Biochemist: The target is the bacterial PTS transporter subunit EIIA: MRLSDLFSDENIELDFPPAEKEKLLEEIIKDLDSKALIKDYDLTLQHVIEREKVMSTGIGNGVAIPHAYSDGVNQLVAGFFRTSHGVDFSAVDGKAVDLIFIILGPKENRRDHIKILAKISRLLHHEEFREGLRKAPTPKAVFDVFKRFGDR

The starting minibinder is: SKIEEIKKEIEIIIREMRKLATPEVYQILLEELEEFKEEIVKANNEKNLEMFLQLLKMTFELFKEYYKMEKAKEKQQ

Co-folded model of the target and the binder:
Amino acid sequence: MRLSDLFSDENIELDFPPAEKEKLLEEIIKDLDSKALIKDYDLTLQHVIEREKVMSTGIGNGVAIPHAYSDGVNQLVAGFFRTSHGVDFSAVDGKAVDLIFIILGPKENRRDHIKILAKISRLLHHEEFREGLRKAPTPKAVFDVFKRFGDR
Amino acid sequence: SKIEEIKKEIEIIIREMRKLATPEVYQILLEELEEFKEEIVKANNEKNLEMFLQLLKMTFELFKEYYKMEKAKEKQQ
Repeated sequence: MRLSDLFSDENIELDFPPAEKEKLLEEIIKDLDSKALIKDYDLTLQHVIEREKVMSTGIGNGVAIPHAYSDGVNQLVAGFFRTSHGVDFSAVDGKAVDLIFIILGPKENRRDHIKILAKISRLLHHEEFREGLRKAPTPKAVFDVFKRFGDR
Repeated sequence: SKIEEIKKEIEIIIREMRKLATPEVYQILLEELEEFKEEIVKANNEKNLEMFLQLLKMTFELFKEYYKMEKAKEKQQ
């Protein structure tokens, strides 16, 4: 599965309004729901919030990867959200987060879920990838960054 | 050192994940995470090692959640 296969204009949002972590996650799921990517809004939001409370998904360098198994989606769903200002995600390095990748999927997609989580995280270790995402002026430019770095 | 402590914790978590892995999940771990681990360890960068450790912790939580569900289904059958 290629990274670019998971993304389109519908699930790439730039200049997303910052908010406190739980409110931000609520707005992210609301945005995906408004684009018909969510089957059950309340269930999906519940599962993401519960997962985040177990352990912060702020992995450092301004990046968070909120994720959950949820029957609130019919298939593997991903989204990229860039906020205009950093958000406190209780990240491992204490830094605010502005790059957010959300990954949702039913349990039947566990294998693909793990592969995508690992692939996105591997790319996010590279400063060039993170800076490419930060400097992208449009969702199309973000998509080109995904193709340049993420499609083997 | 801090770097060596992080490396030791990485090995512990991978070992614990293997105890819970089905053959399919175990294979995914070996193909994806071990290759990535080799890159991160060679780079020997503290921030990247911490980031990888967090990835492992998040993945381990997914393994535990999945394992519990599979065990519940087996008891019902």

Structural biologist: Every structure and binding outcome here is a computer prediction, not a measurement.

Biochemist: What happens when binder valine 25 goes to isoleucine and glutamate 65 to glutamine?

Structural biologist: Predicted affinity is about the same, so the starting design remains the template, the best design so far, on which each variant is built. Val25, in the binder's second helix, only grazes the target's Arg110, and isoleucine grazes Ile114 instead. Glu65, in the third helix, brushes target Arg51 and Tyr69, while glutamine brushes only Tyr69. Such marginal contacts probably leave little to gain or lose.

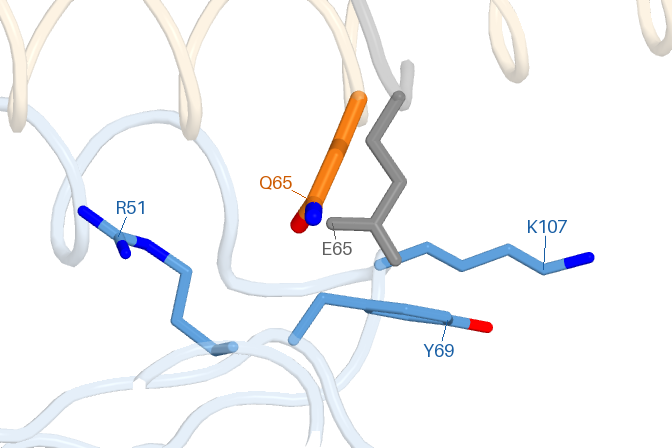
Glutamate 65 to glutamine, with the old side chain gray, the new one orange, and target Arg51, Tyr69 and Lys107 blue. Only one of the repeated predictions is pictured each time, with dashes for its possible hydrogen bonds; the text counts only contacts that most of the models share.

Biochemist: How about glutamate 39 to arginine with methionine 51 to threonine?

Structural biologist: Predicted affinity decreases. In the template, Glu39 forms a salt bridge with target Arg122, and Met51 lies against target Ile59, Leu124 and His125. The variant cannot be placed reliably, so its contacts are unknown. Arginine could repel Arg122, and threonine may be too short and polar for that largely hydrophobic patch.

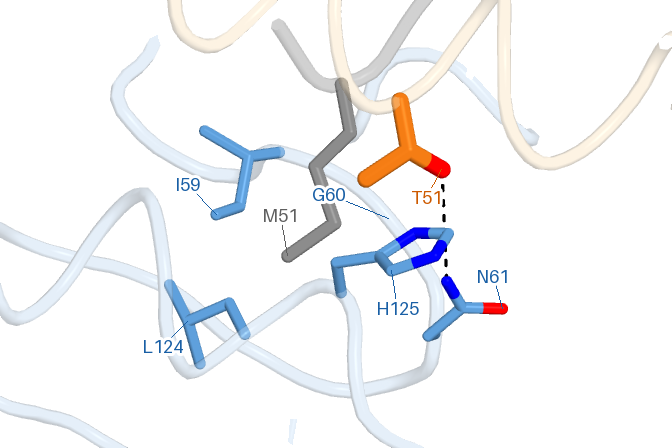
Methionine 51 to threonine, near target Ile59, Leu124 and His125.

Biochemist: And glutamate 35 to arginine, lysine 47 to glycine, methionine 51 to valine and glutamate 61 to tyrosine?

Structural biologist: That variant is predicted to bind more weakly, and its position on the target is uncertain. Glu35 has no consistent target contact, Lys47 sits near the like-charged target Lys95, and Glu61 rests against target Val54 and Met55. Valine may lack methionine's reach and glycine can loosen a helix, but the effects cannot be separated.

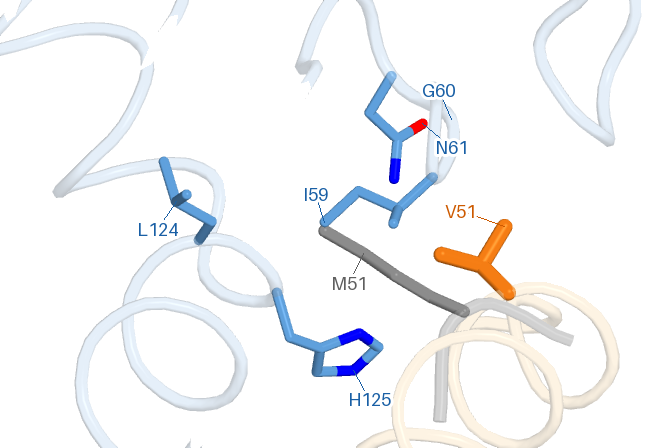
Methionine 51 to valine, near target Ile59, Leu124 and His125.

Biochemist: What does methionine 58 to asparagine do alone?

Structural biologist: It is predicted to be harmless, with no clear gain, so the template stays. Met58, in the third helix, touches target Thr57, Ile59 and His67. Asparagine keeps Thr57 and His67, gives up Ile59 and hydrogen bonds to target Arg51. The new polar contact may roughly repay the lost hydrophobic one.

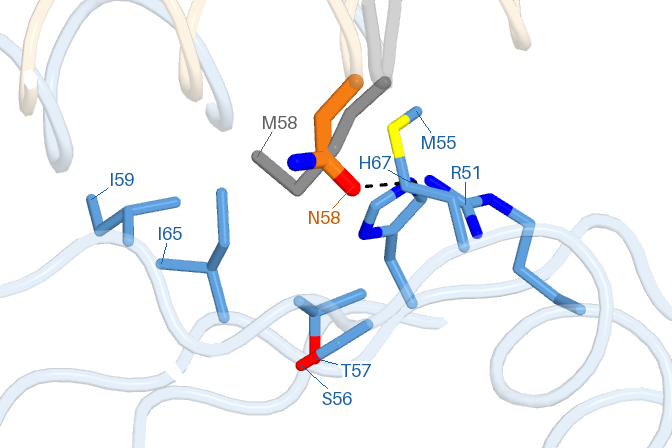
Methionine 58 to asparagine, among target Arg51, Thr57, Ile59 and His67.

Biochemist: One helical turn along, what about leucine 62 to lysine?

Structural biologist: Predicted affinity is lower. Leu62 lies against the rings of His67 and Tyr69 on a target strand, and the lysine variant finds no convincing placement. Burying a charge is costly unless it finds polar partners, which it may fail to do in this template.

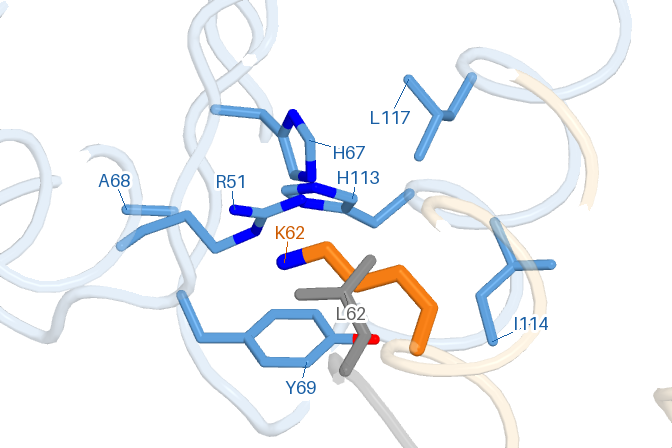
Leucine 62 to lysine, near target His67, Tyr69 and Ile114.

Biochemist: What of glutamate 24 to lysine with isoleucine 40 to phenylalanine?

Structural biologist: The pair is predicted to be harmful. Both sit in the second helix, where Glu24 makes a salt bridge with target Arg111 and Ile40 touches target His125. Without a dependable model of the variant, I can only suggest that lysine repels Arg111 or that the phenyl ring fits poorly beside His125.

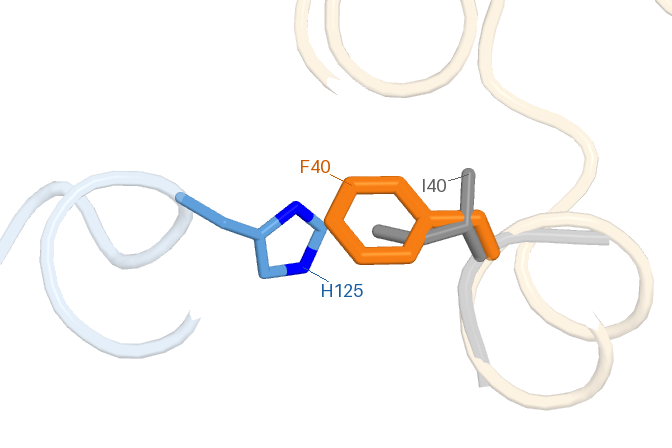
Isoleucine 40 to phenylalanine, beside target His125.

Biochemist: Suppose isoleucine 40 goes to glutamine, and lysine 57 to isoleucine?

Structural biologist: Predicted affinity decreases, and the binding arrangement is unresolved. Glutamine puts a polar group where Ile40 meets target His125, while isoleucine shortens the chain that Lys57 lays against target Met55. Position 40 may prefer a compact hydrophobic side chain, but neither substitution there appears alone.

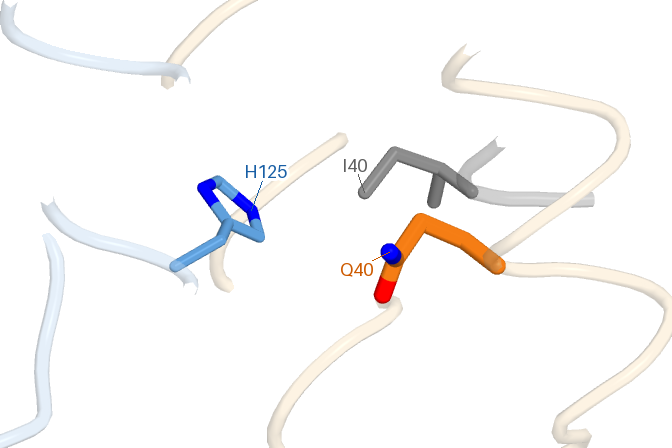
Isoleucine 40 to glutamine, beside target His125.

Biochemist: How does glutamate 39 to aspartate fare with leucine 62 to tyrosine?

Structural biologist: This variant is predicted to bind more weakly, with no trustworthy placement. Aspartate keeps the charge but is shorter, so it may not reach target Arg122. Tyrosine brings a bulky ring to where leucine meets target His67 and Tyr69, and may crowd them.

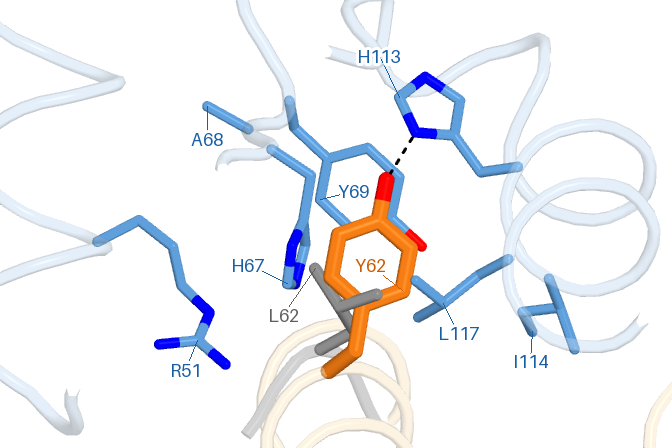
Leucine 62 to tyrosine, near target His67, Tyr69 and Ile114.

Biochemist: And glutamate 24 to arginine with lysine 57 to isoleucine?

Structural biologist: Predicted affinity is lower, and the complex is again poorly defined. Arginine replaces the acidic partner of target Arg111 with a like charge. Isoleucine, branched close to the backbone, may lie less comfortably against target Met55 than flexible lysine. Each echoes an earlier loss, but neither is isolated.

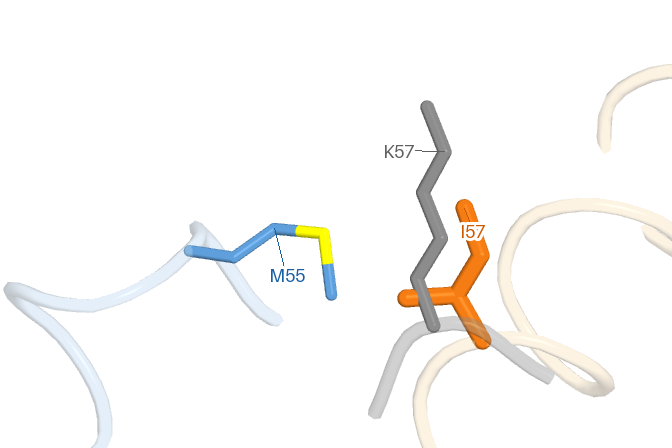
Lysine 57 to isoleucine, beside target Met55.

Biochemist: What if methionine 51 goes to lysine and glutamate 65 to lysine?

Structural biologist: Those are predicted to be harmful together, and no reliable complex emerges. Lysine has methionine's length but brings a charge to target Ile59, Leu124 and His125. The other lysine puts positive charge near target Arg51. Threonine, valine and lysine at binder position 51 all accompany losses, suggesting a need for both reach and hydrophobicity, though other substitutions are always present.

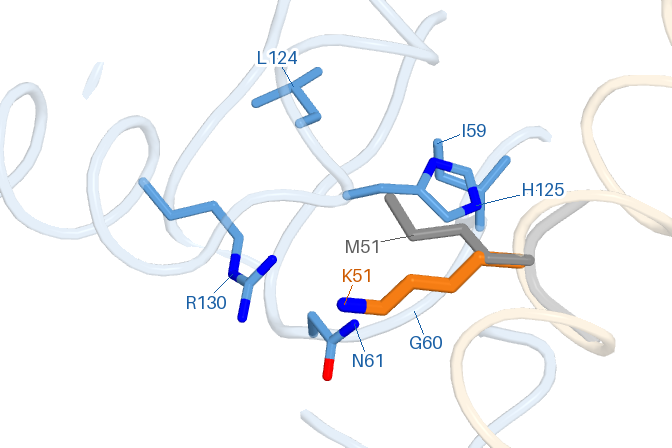
Methionine 51 to lysine, laid onto the template's pose near target Ile59, Leu124 and His125.

Biochemist: Take isoleucine 28 to alanine, glutamate 32 to tyrosine, lysine 57 to proline and methionine 69 to valine.

Structural biologist: Predicted affinity decreases, and where the variant sits is unclear. In the template, Ile28 leans on target Arg111 and Lys115, Glu32 skims Lys115, and Met69 meets target Lys107. Alanine and valine offer less surface, tyrosine adds bulk, and proline probably disrupts the third helix beside target Met55. Any could contribute.

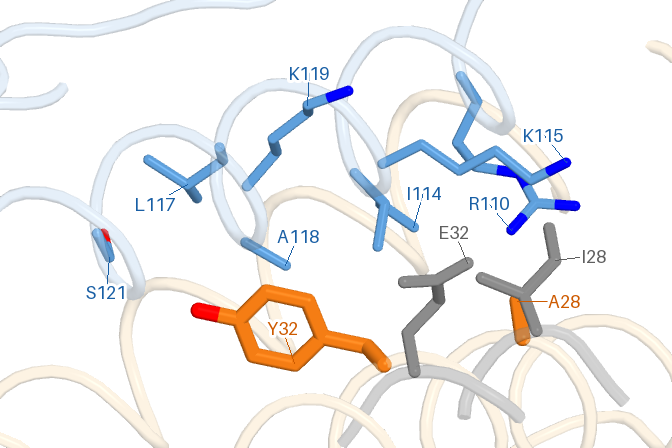
Isoleucine 28 to alanine and glutamate 32 to tyrosine, laid onto the template's pose near target Ile114, Lys115 and Ala118.

Biochemist: What does leucine 55 to phenylalanine do?

Structural biologist: Predicted affinity increases, and this variant becomes the template. Leu55, in the third helix, contacts Ala118 and Ser121 on a target helix. Phenylalanine keeps both and also reaches Leu117. Those small target side chains plausibly leave a hollow that the ring fills better. Elsewhere, binder Met51 gains target Val63 and binder Glu65 forms a salt bridge with target Lys107, although binder Glu61 loses target Met55.

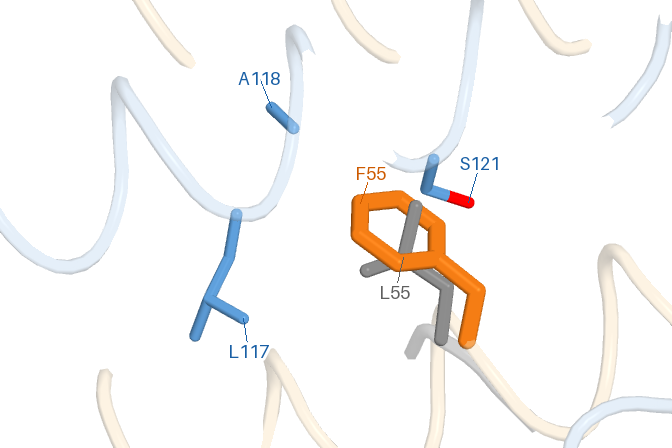
Leucine 55 to phenylalanine, against target Leu117, Ala118 and Ser121.

Biochemist: And phenylalanine 52 to tyrosine on that template?

Structural biologist: It is predicted to bind more weakly, so Phe52 stays. Either residue makes a backbone hydrogen bond with target His125, and the added hydroxyl brings no new target contact. The contacts don't explain this loss.

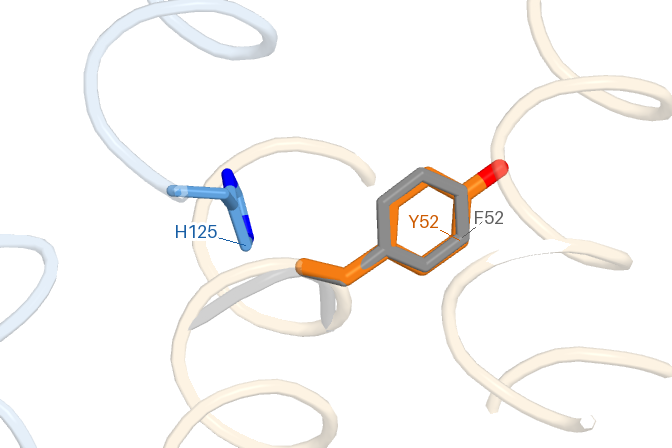
Phenylalanine 52 to tyrosine, beside target His125.

Biochemist: What about leucine 29 to isoleucine with methionine 58 to asparagine?

Structural biologist: Predicted affinity is higher, and both carry forward. Leu29, in the second helix, touches target Ile114 and Lys115, whereas isoleucine has no consistent contact. Asn58 again trades target Ile59 for a hydrogen bond to Arg51, and now also bonds to the backbone of target Ser56. Binder Asn48 gains a backbone hydrogen bond with target His125, while Glu65 loses its salt bridge. A small amide seems to suit the polar groups around position 58, but alone it made little difference on the starting design, so it cannot take sole credit.

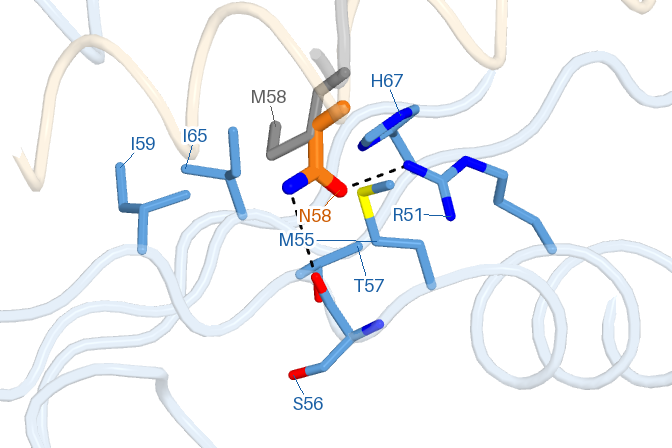
Methionine 58 to asparagine, among target Arg51, Ser56, Thr57 and His67.

Biochemist: How do glutamine 54 to alanine and tyrosine 66 to arginine fare?

Structural biologist: Together they are predicted to be helpful, and both enter the template. Alanine keeps glutamine's contacts with target Ile59 and Val92, and arginine lies against target Arg110 as tyrosine does. Binder Tyr26 also picks up target Arg111. Alanine favors helices and may suffice against those hydrophobic residues, but the contacts don't clearly explain the gain, especially with two arginines now side by side.

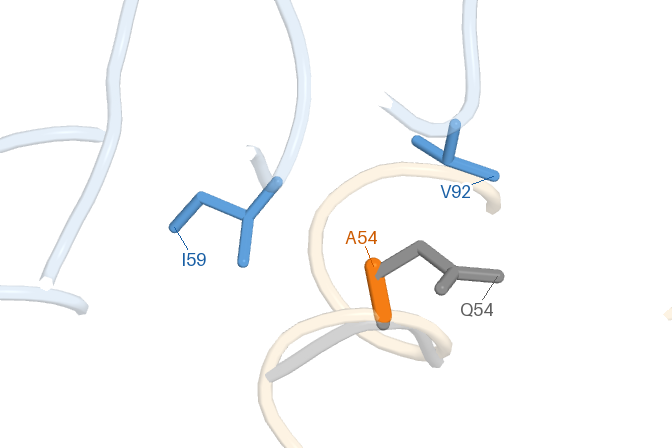
Glutamine 54 to alanine, beside target Ile59 and Val92.

Biochemist: Now alanine 43 to methionine with leucine 62 to lysine?

Structural biologist: Predicted affinity decreases. The binder adopts a different pose, in which Met43 reaches target Arg122, His125 and His126, where alanine has no regular contact. But Leu62's contacts with target His67, Tyr69, His113 and Ile114 disappear, and lysine only brushes target Met55. The new contacts apparently do not make up for leaving that pocket.

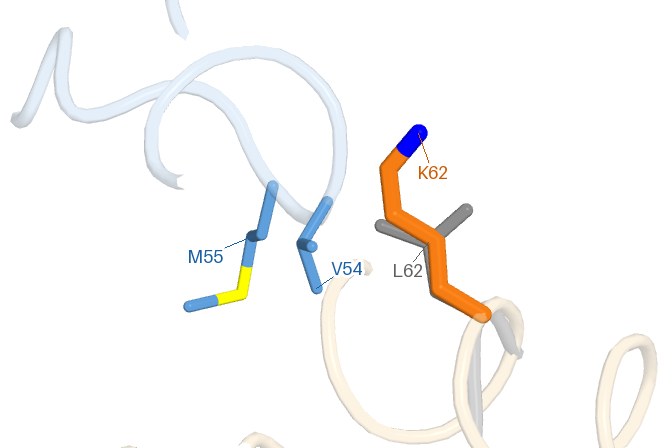
Leucine 62 to lysine, with the old binder laid onto the new pose near target Val54 and Met55.

Biochemist: And leucine 62 to lysine by itself on this template?

Structural biologist: Predicted affinity is far lower. The pose changes here too, with lysine against target Met55 and away from leucine's pocket. This substitution is therefore enough to displace the binder in this background, perhaps because nothing compensates for burying its charge.

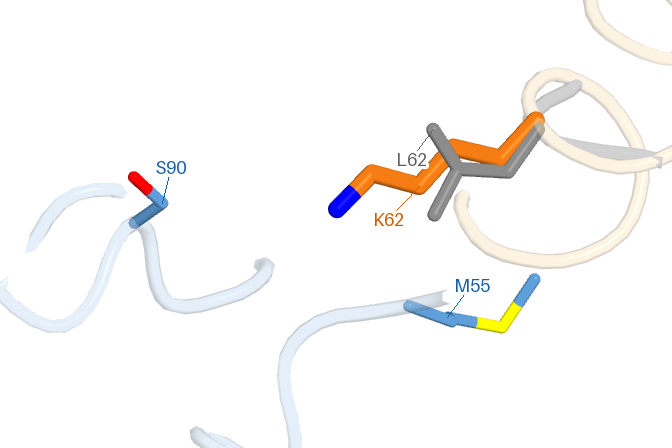
Leucine 62 to lysine, with the old binder laid onto the new pose near target Met55 and Ser90.

Biochemist: What about glutamate 39 to methionine, glutamate 50 to alanine, leucine 62 to isoleucine and methionine 69 to leucine?

Structural biologist: That variant is predicted to bind much more weakly. Met39 only grazes target Arg122 and cannot form the salt bridge. Ala50 loses glutamate's faint contact with target Val92 and Asp93. Ile62 no longer engages the pocket, and Leu69 loses target Tyr69 and Lys107. Binder Tyr26, Glu65 and Arg66 shed contacts too. That end of the interface appears to come away, though no single substitution can be blamed.

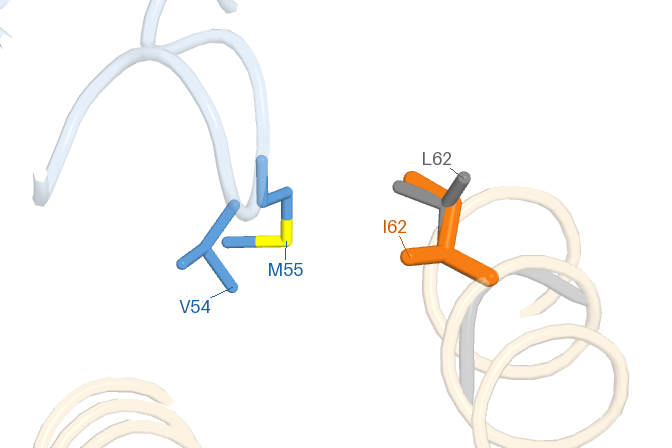
Leucine 62 to isoleucine, with the old binder laid onto the new pose near target Val54 and Met55.

Biochemist: And valine 25 to aspartate, threonine 59 to valine, leucine 62 to lysine and methionine 69 to glutamate?

Structural biologist: Predicted affinity increases, and all four carry forward. Asp25 keeps valine's contact with target Arg111 and adds a salt bridge. Glu69 gives up target Tyr69 but forms salt bridges with target Lys107 and Arg110. Val59, like threonine, only skims target Ile114. This time Lys62 stays in the pocket, losing His113 but lying against target His67, Tyr69, Ile114 and Leu117 and hydrogen bonding to Tyr69.

Since lysine alone is predicted to be very harmful on the same template, its companions must change the picture. The new salt bridges may hold the binder where lysine's carbon chain can pack and its tip find a partner. Whether lysine beats leucine in this setting is unknown.

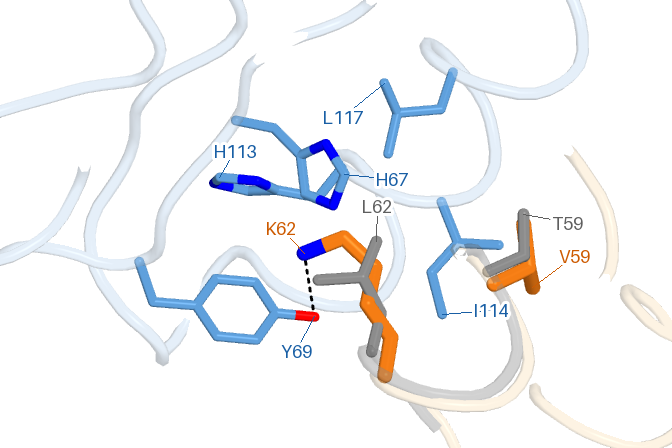
Leucine 62 to lysine and threonine 59 to valine, near target His67, Tyr69, Ile114 and Leu117.

Biochemist: Which design comes out best overall?

Structural biologist: That last variant, which has a confidently modelled interface and is predicted to bind far more tightly than the starting design. It carries Asp25, Ile29, Ala54, Phe55, Asn58, Val59, Lys62, Arg66 and Glu69: SKIEEIKKEIEIIIREMRKLATPEDYQIILEELEEFKEEIVKANNEKNLEMFLAFLKNVFEKFKERYKEEKAKEKQQ

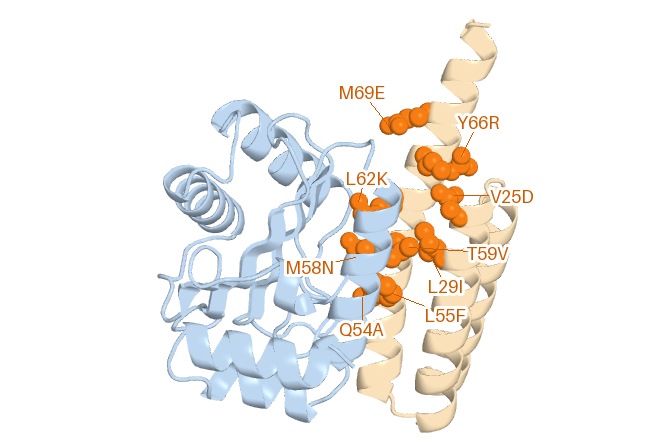
The final complex, with the target pale blue, the binder pale orange and side chains that differ from the start as orange spheres.

Biochemist: So what does this target want from a binder?

Structural biologist: The predictions favor a hydrophobic center flanked by acidic side chains. The clearest single gain is an aromatic ring at binder position 55, against target Leu117, Ala118 and Ser121. Long, nonpolar Met51 covers target Ile59, Val63 and Leu124, while binder Phe36 and Ile40 meet target His125, and Ile29 now contacts target Ile114. Alanine suffices at binder position 54, and asparagine at 58 supplies hydrogen bonds to target Arg51 and Ser56.

Around that center, the favored design sets Asp25 against target Arg111, Glu39 against Arg122, and Glu69 against Lys107 and Arg110. Binder position 62 needs to stay seated against target His67 and Tyr69, which leucine manages, and lysine only with accompanying substitutions.

The predictions argue against tyrosine at binder position 52 and lysine at 62 on its own. More tentatively, since these come in combinations, they disfavor short or charged residues at 51, positive charge at 24, tyrosine or isoleucine at 62, and replacing Glu39, Ile40 or Lys57.